The target is a DUF2789 domain-containing protein, with this sequence: MDTTPVDLSHLFEQLGLEGQPNAIAQFMATHKLTSQIHFIEAPFWTQAQKSFLTEALEADAQWTELIEQLDTQLRKP

The starting binder is an antibody Fv, numbered sequentially along each chain (H: for heavy, L: for light, no prefix for the target): VH: QVQLQESGAGLVKPSETLSLTCGVAGGFNRLLPRSWIRQPPGKGLEWIGEIFNGGSTNYNPSLKSRVTISVDTSKSQFSLKLSSVTAADTAVYYCARVRASGKGHLYFGYWGQGTLVTVSS VL: DIQMTQSPSILSASVGDRVTITCRASQSISDKLAWYQQKPGKAPTLVIYDADDLQSGVPSRFSGTESGTEFTLTISSLQPDDFATYYCQQSYSSPLTFGQGTKLEIK

Structure prediction before any mutation:
Amino acid sequence: MDTTPVDLSHLFEQLGLEGQPNAIAQFMATHKLTSQIHFIEAPFWTQAQKSFLTEALEADAQWTELIEQLDTQLRKP
Amino acid sequence: QVQLQESGAGLVKPSETLSLTCGVAGGFNRLLPRSWIRQPPGKGLEWIGEIFNGGSTNYNPSLKSRVTISVDTSKSQFSLKLSSVTAADTAVYYCARVRASGKGHLYFGYWGQGTLVTVSS
Amino acid sequence: DIQMTQSPSILSASVGDRVTITCRASQSISDKLAWYQQKPGKAPTLVIYDADDLQSGVPSRFSGTESGTEFTLTISSLQPDDFATYYCQQSYSSPLTFGQGTKLEIK
Repeated sequence: MDTTPVDLSHLFEQLGLEGQPNAIAQFMATHKLTSQIHFIEAPFWTQAQKSFLTEALEADAQWTELIEQLDTQLRKP
Repeated sequence: QVQLQESGAGLVKPSETLSLTCGVAGGFNRLLPRSWIRQPPGKGLEWIGEIFNGGSTNYNPSLKSRVTISVDTSKSQFSLKLSSVTAADTAVYYCARVRASGKGHLYFGYWGQGTLVTVSS
Repeated sequence: DIQMTQSPSILSASVGDRVTITCRASQSISDKLAWYQQKPGKAPTLVIYDADDLQSGVPSRFSGTESGTEFTLTISSLQPDDFATYYCQQSYSSPLTFGQGTKLEIK
């Protein structure tokens, strides 16, 4: 069982995205969600990213809190 | 493993507020919509609304003026209030949570057993 | 609102029959269509999602098809456990809407 803590950088790397703080900030600045769009249905996810996010959310384990943090950030103006 | 259970009064007087709670076991994921759906006796299913993303809601426009869905994360519960009820609101009420497909599309994969609420004098 | 129209309302069939239930959307909904099975006194259960994908645990005799705005649920060889009411549901836009249901009865 892997007990290593994960952070937002690790989540971005799992999504095939650059995980450095500047890259994360740039992603959040250029990818926004309105209140009517569910996180998993966002148009900017690739199919592979949707598959990972779907599996992670259904597992309700180490990634769930980080995905919630990301969702919150993507909804900020 | 996700299990949902409705609770609340089964009899409500006309003009009063119908109030139900759904308890969730096996993962309380606030990102995916949690929903209320009702079925009048002998009739089809009607989507009432959903709550997601820490408090965002979508309501069926036919009910929007009377519906409030809320969440209590500390108790792993979400609730329905439907105000100013009439006999037309008599139905079996289901709570449900969506399941995402591999394409990220959302469908009702988890349902409570349903609870009958009768609106009667 | 997107209307979902099912046909027939009642279908009488025998064990072993091939049956088909149809659902038509009032506008394009892509493949965002689910089929649910409901037995008396029970909650609905998911059978088909994304128009033609089989939910885990559902027997392979169930299948779905899509053509334009017309969707079908087919049971290739009807079993006793399959007598129930079936609902389609569009997941394309709010408000989410269901078909009126098709009751599948023993002949």

Every structure and outcome described here comes from computation, and none has been measured.

## Variant 1: H:Ser56Ile

Engineered into the starting design, H:Ser56Ile is predicted to tighten binding greatly. The serine, in CDR-H2, only grazes the target's Ser35, whereas the isoleucine lies against Arg75. Arginine offers a good deal of aliphatic surface, which a branched hydrocarbon probably covers better than a small hydroxyl side chain can.

Elsewhere, H:Leu31 gains a backbone hydrogen bond to His38 and comes away from Asp71, while H:Glu50 loses its hydrogen bond to His38. This variant becomes the template, the design on which further substitutions are made.

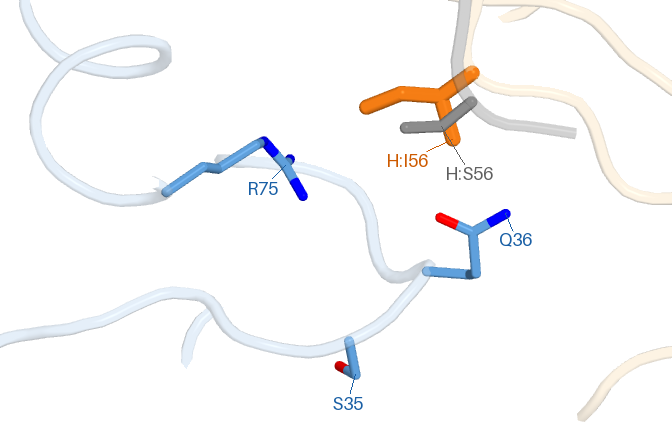
H:Ser56Ile near Ser35, Gln36 and Arg75, with the old side chain in gray, the new one in orange and the target's residues in blue. Dashes in these pictures mark polar contacts in a single prediction; the discussion ignores those that don't recur across predictions.

## Variant 2: H:Pro33Leu

With H:Pro33Leu, the binder is expected to grip the target far less well than the template does. This CDR-H1 proline rests against the target's His38. The leucine variant cannot be placed reliably on the target, so there are no new contacts to read. Proline restrains its own backbone, and I suspect that the loop depends on that restraint or on the ring's compact fit.

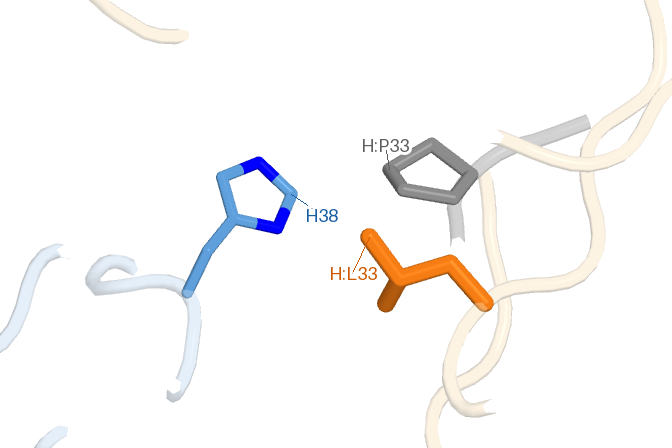
H:Pro33Leu beside the target's His38.

## Variant 3: H:Arg34Trp

Predicted affinity after H:Arg34Trp is reduced. Neither side chain keeps up a contact with the target from this CDR-H1 position, so the effect is presumably indirect, perhaps a bulky indole disturbing its neighbours. H:Leu31 returns to Asp71 and gives up its backbone hydrogen bond to His38, and H:Glu50 bonds to His38 again. These exchanges do not clearly explain the loss.

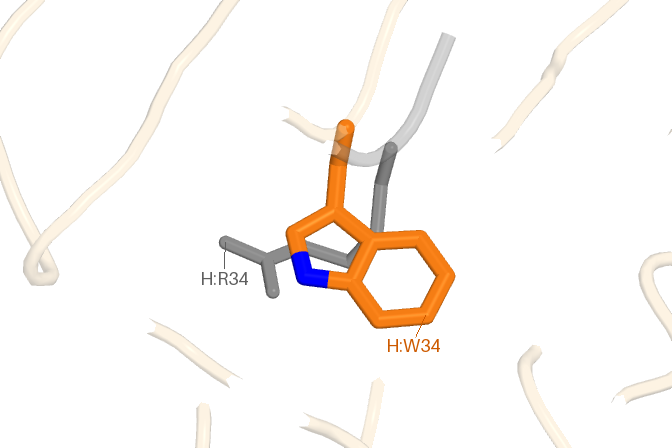
H:Arg34Trp, with no target residue near enough to be drawn.

## Variant 4: H:Arg30Lys

Set against the template, the H:Arg30Lys variant is computed to bind more weakly. The arginine, in CDR-H1, lies along the target's Glu68 and forms a salt bridge with it. Lysine does both as well, and H:Leu31 even adds contact with Asp71. The contacts leave the drop unexplained, but keeping the charge pair is evidently not enough to match the template.

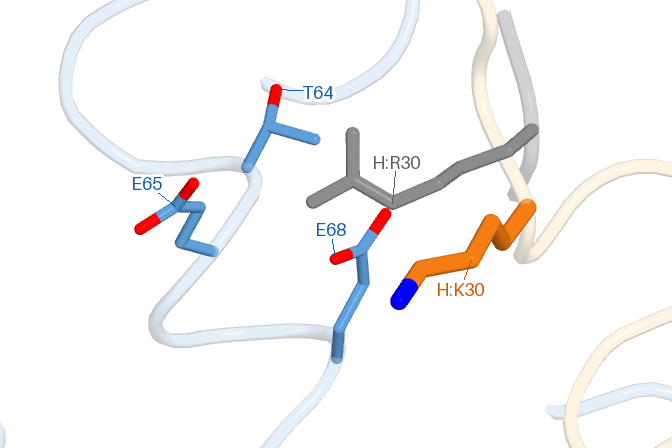
H:Arg30Lys with the target's Thr64, Glu65 and Glu68.

## Variant 5: H:Arg30Ser

The H:Arg30Ser variant is predicted to bind less strongly than the template. Serine replaces the salt bridge and packing at Glu68 with hydrogen bonds from its backbone and side chain. H:Leu31 regains Asp71 and H:Glu50 its bond to His38, but the backbone hydrogen bonds from H:Leu31 to His38 and from H:Ser101 to Thr54 disappear. Polar contact with Glu68 again seems insufficient, and the template stands.

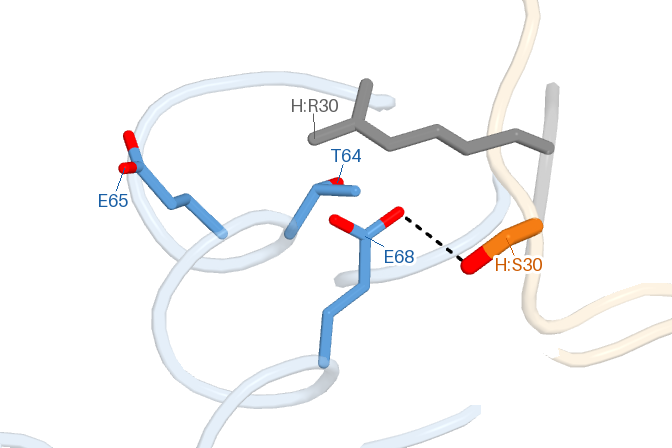
H:Arg30Ser alongside Thr64, Glu65 and Glu68 of the target.

## Variant 6: H:Arg30Leu

Built into the template, H:Arg30Leu tightens the modelled binding. Leucine cannot form the salt bridge and only skims Glu68, but its neighbours engage more fully. H:Asn29 gains a hydrogen bond to Asp60 and settles against Thr64, and H:Leu31 reaches Phe39 while losing its backbone bond to His38.

Lysine and serine both kept polar contact with Glu68 and fared worse, so I infer that this position matters more for how it seats CDR-H1 than for what it touches. The template now carries H:Arg30Leu + H:Ser56Ile.

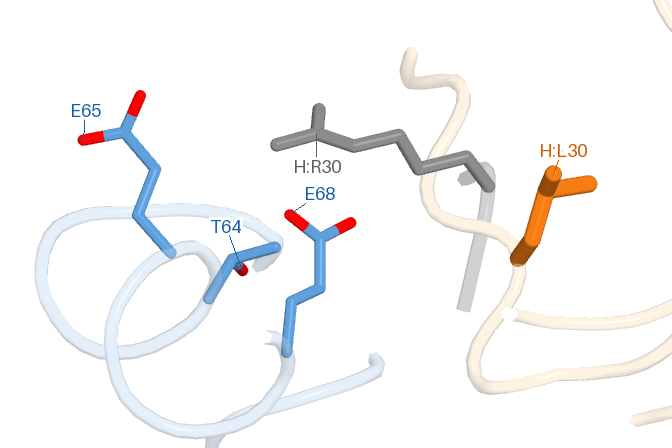
H:Arg30Leu and the target residues Thr64, Glu65 and Glu68.

## Variant 7: H:Pro33Gln

With H:Pro33Gln, the predicted grip is much poorer than the new template's. Proline's ring sits against His38, and with glutamine no dependable binding arrangement emerges. An amide could in principle hydrogen bond to histidine, yet this polar side chain suffers as the nonpolar leucine did. That points to the loss of proline itself as the likely cause.

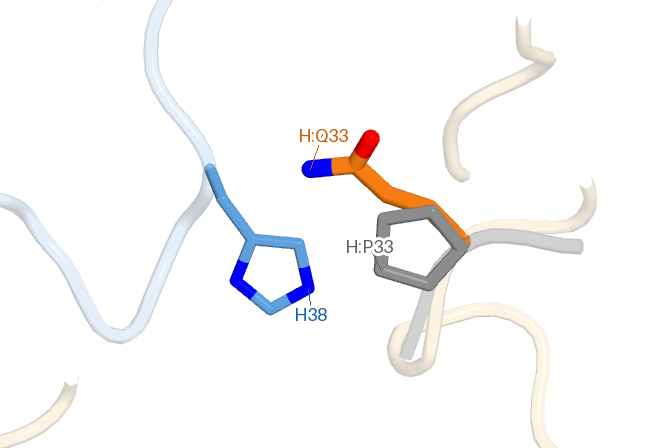
H:Pro33Gln next to His38 of the target.

## Variant 8: H:Arg99Gly

After H:Arg99Gly, computed affinity falls. This CDR-H3 position makes only glancing contact with the target's Glu58, whether it holds arginine or glycine, but the variant loses the hydrogen bond from H:Asn29 to the backbone of Leu57. Glycine may loosen the loop, and removing a positive charge near a glutamate may also cost some attraction.

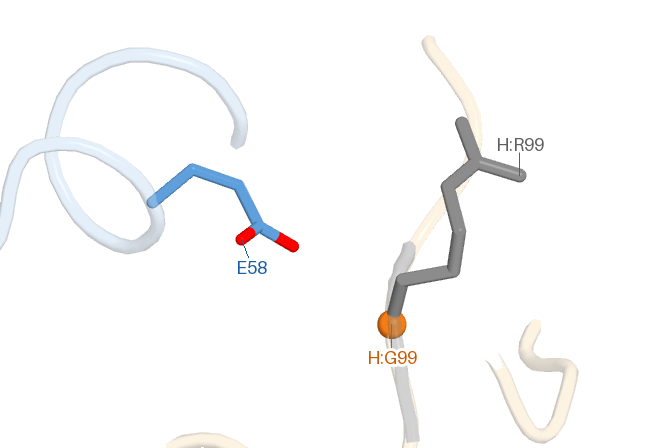
H:Arg99Gly with the target's Glu58.

## Variant 9: H:Pro33Asn

Compared with the template, the H:Pro33Asn variant is predicted to bind far more weakly. Asparagine hydrogen bonds to His38 where proline leaned on it, and H:Leu31 recovers its backbone bond to the same residue. However, H:Glu50 loses both its hydrogen bond and its packing there, and H:Asn29 no longer bonds to Asp60. As with leucine and glutamine, the likeliest reading is that proline supplies a shape that the replacement cannot.

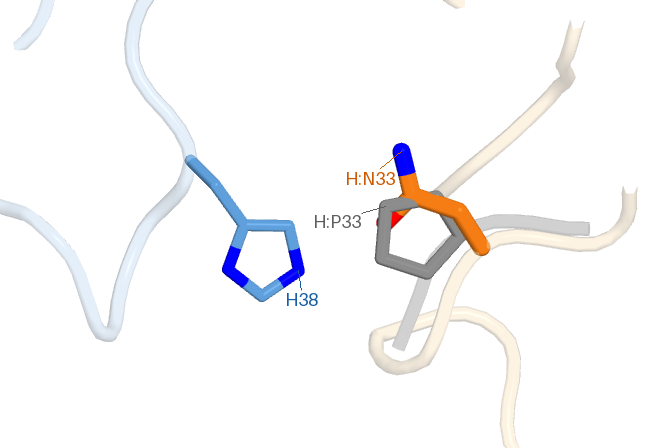
H:Pro33Asn and the target residue His38.

## Variant 10: H:Tyr110Lys

The H:Tyr110Lys variant is expected to bind less strongly. In the template this CDR-H3 tyrosine just brushes Glu58. Lysine has the complementary charge but finds no lasting partner on the target, and it is H:Arg99 that gains a salt bridge to Glu58.

Meanwhile H:Asn29 loses its bond to the Leu57 backbone, H:Leu31 leaves Phe39, and H:Glu50 no longer presses against His38. The aromatic ring may therefore help to support the binding loops.

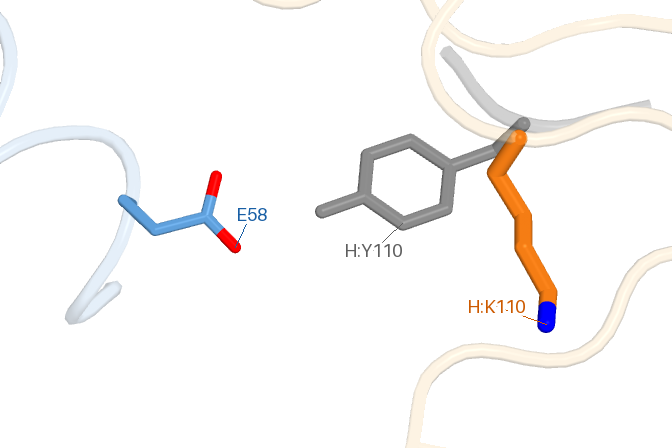
H:Tyr110Lys near Glu58 of the target.

## Variant 11: H:Arg97Trp

Introduced into the template, H:Arg97Trp sharply loosens predicted binding. The arginine, in CDR-H3, forms a salt bridge with Glu58, and the tryptophan variant has no trustworthy placement on the target. The substitution both removes the charge and adds a rigid, bulky ring at the base of the loop, so either could be responsible.

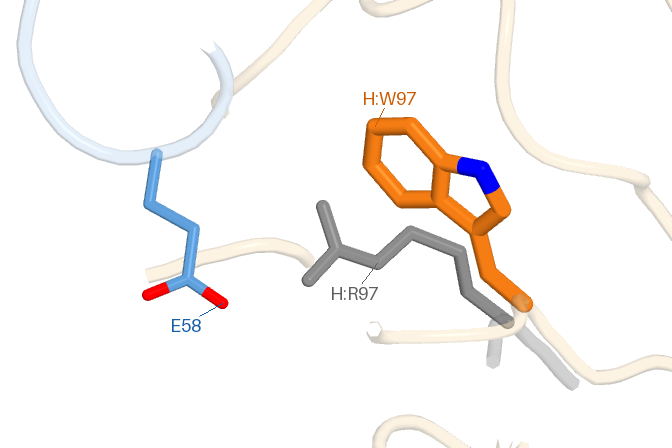
H:Arg97Trp beside the target's Glu58.

## Variant 12: H:Glu50Ser

With H:Glu50Ser, the binder's modelled hold on the target is much weaker. In the current template this CDR-H2 glutamate both touches His38 and hydrogen bonds to it. The serine variant's position on the target is too uncertain for its contacts to be described. Serine is probably too short to reach the imidazole, and it lacks the carboxylate that suits a histidine donor.

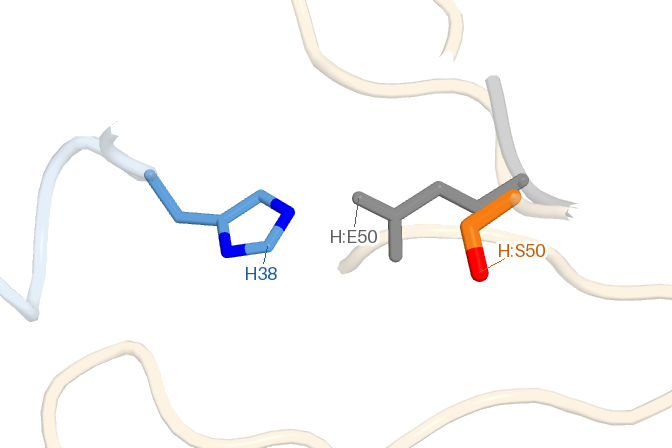
H:Glu50Ser with the target's His38, the variant overlaid on the template's pose.

## Variant 13: H:Phe28Arg

Predicted affinity after H:Phe28Arg is greatly reduced. This CDR-H1 residue hydrogen bonds to Asp60 through its backbone, and arginine preserves that bond. The changes lie farther off: H:Leu31 loses Phe39, H:Glu50 loses its packing against His38, and H:Arg99 takes over from H:Arg97 in the salt bridge with Glu58. I would guess that the phenyl ring anchors the loop within the antibody in a way that a charged chain cannot.

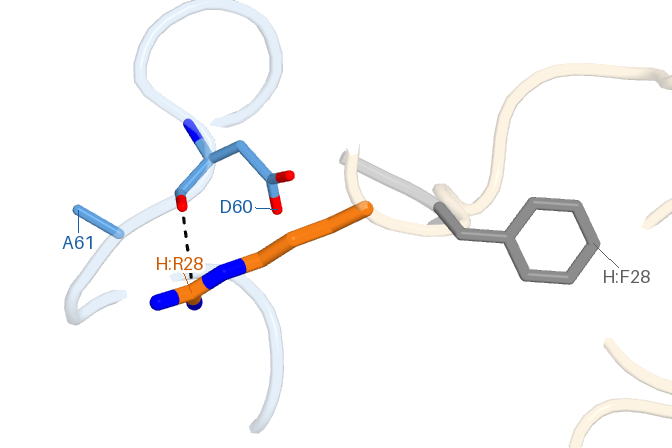
H:Phe28Arg with Asp60 and Ala61 of the target.

## Variant 14: H:Gly104Arg

Relative to the template, the H:Gly104Arg variant is computed to bind much more weakly. The glycine, in CDR-H3, lightly touches the target's Ile40, Glu41 and Lys50, and with arginine the complex cannot be modelled with confidence. Although Glu41 offers a possible charge partner, the loop may need a backbone conformation that glycine adopts most easily.

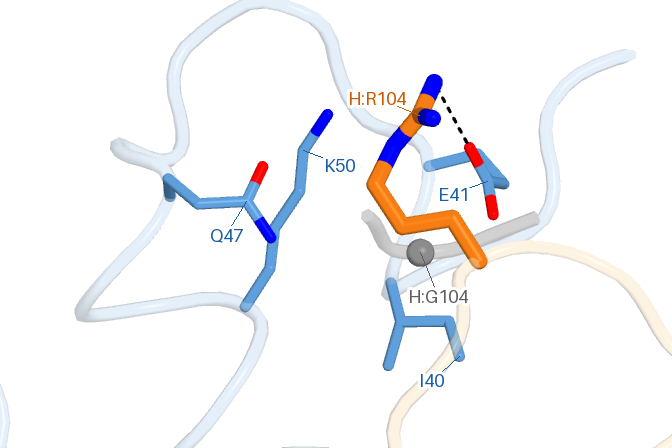
H:Gly104Arg among the target's Ile40, Glu41, Gln47 and Lys50.

## Variant 15: H:Gly104Tyr

The H:Gly104Tyr variant is predicted to bind far less strongly. Where glycine made only light contact, tyrosine spreads across Gln47, Lys50, Ser51 and Thr54 on a target helix, but the backbone hydrogen bond from H:Gly102 to Gln47 is lost. Taken with the arginine result, this suggests that a large side chain distorts or displaces the loop at a cost that the added surface does not repay.

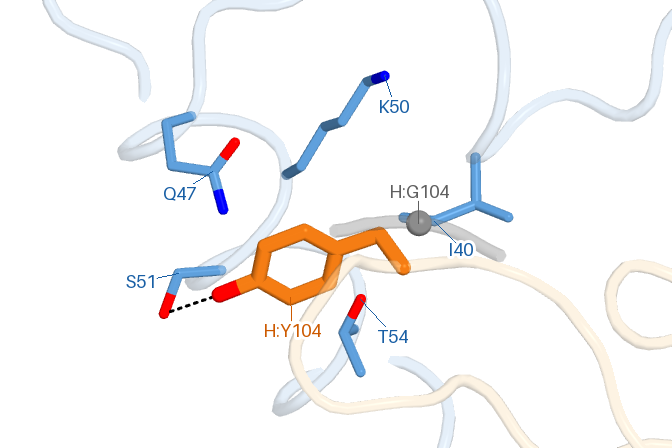
H:Gly104Tyr with the target's Ile40, Gln47, Lys50, Ser51 and Thr54.

## The resulting design

The best design is H:Arg30Leu + H:Ser56Ile. It is predicted to bind far better than the starting antibody, and its interface is modelled with moderate confidence.

Its sequence is: VH: QVQLQESGAGLVKPSETLSLTCGVAGGFNLLLPRSWIRQPPGKGLEWIGEIFNGGITNYNPSLKSRVTISVDTSKSQFSLKLSSVTAADTAVYYCARVRASGKGHLYFGYWGQGTLVTVSS VL: DIQMTQSPSILSASVGDRVTITCRASQSISDKLAWYQQKPGKAPTLVIYDADDLQSGVPSRFSGTESGTEFTLTISSLQPDDFATYYCQQSYSSPLTFGQGTKLEIK

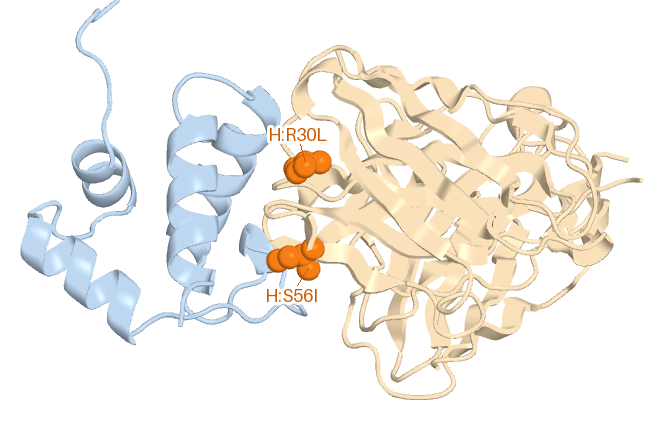
The whole final complex, with the target in pale blue, the binder in pale orange and the side chains changed by H:Arg30Leu + H:Ser56Ile as orange spheres.

## What this target wants

The modelled interface rests on the heavy chain. Around the target's His38, the predictions favor keeping the compact ring of H:Pro33 and the carboxylate of H:Glu50, and opposite Glu58 they favor the positive charge of H:Arg97. They prefer aliphatic side chains at H:Ile56, against Ser35 and Arg75, and at H:Leu30, even though Glu68 is close by.

Other contacts come from residues that were never varied, so their preferences are untested. H:Leu31 nestles among Phe39, Leu57, Ile67, Glu68 and Asp71, with H:Leu32 also on Leu57. H:Phe52 meets His38, and H:Leu106 covers His38, Ile40 and Glu41. H:Asn29 and H:Asn53 add hydrogen bonds, including those to Asp60 and Asp71 respectively.

The predictions argue against putting bulk at H:Gly104, and for retaining H:Phe28, H:Arg34, H:Arg99 and H:Tyr110, whose side chains may support the loops while making little contact themselves. They also discourage judging a substitution by its own new contacts, since an added hydrogen bond or a larger buried surface can come with losses elsewhere in the interface.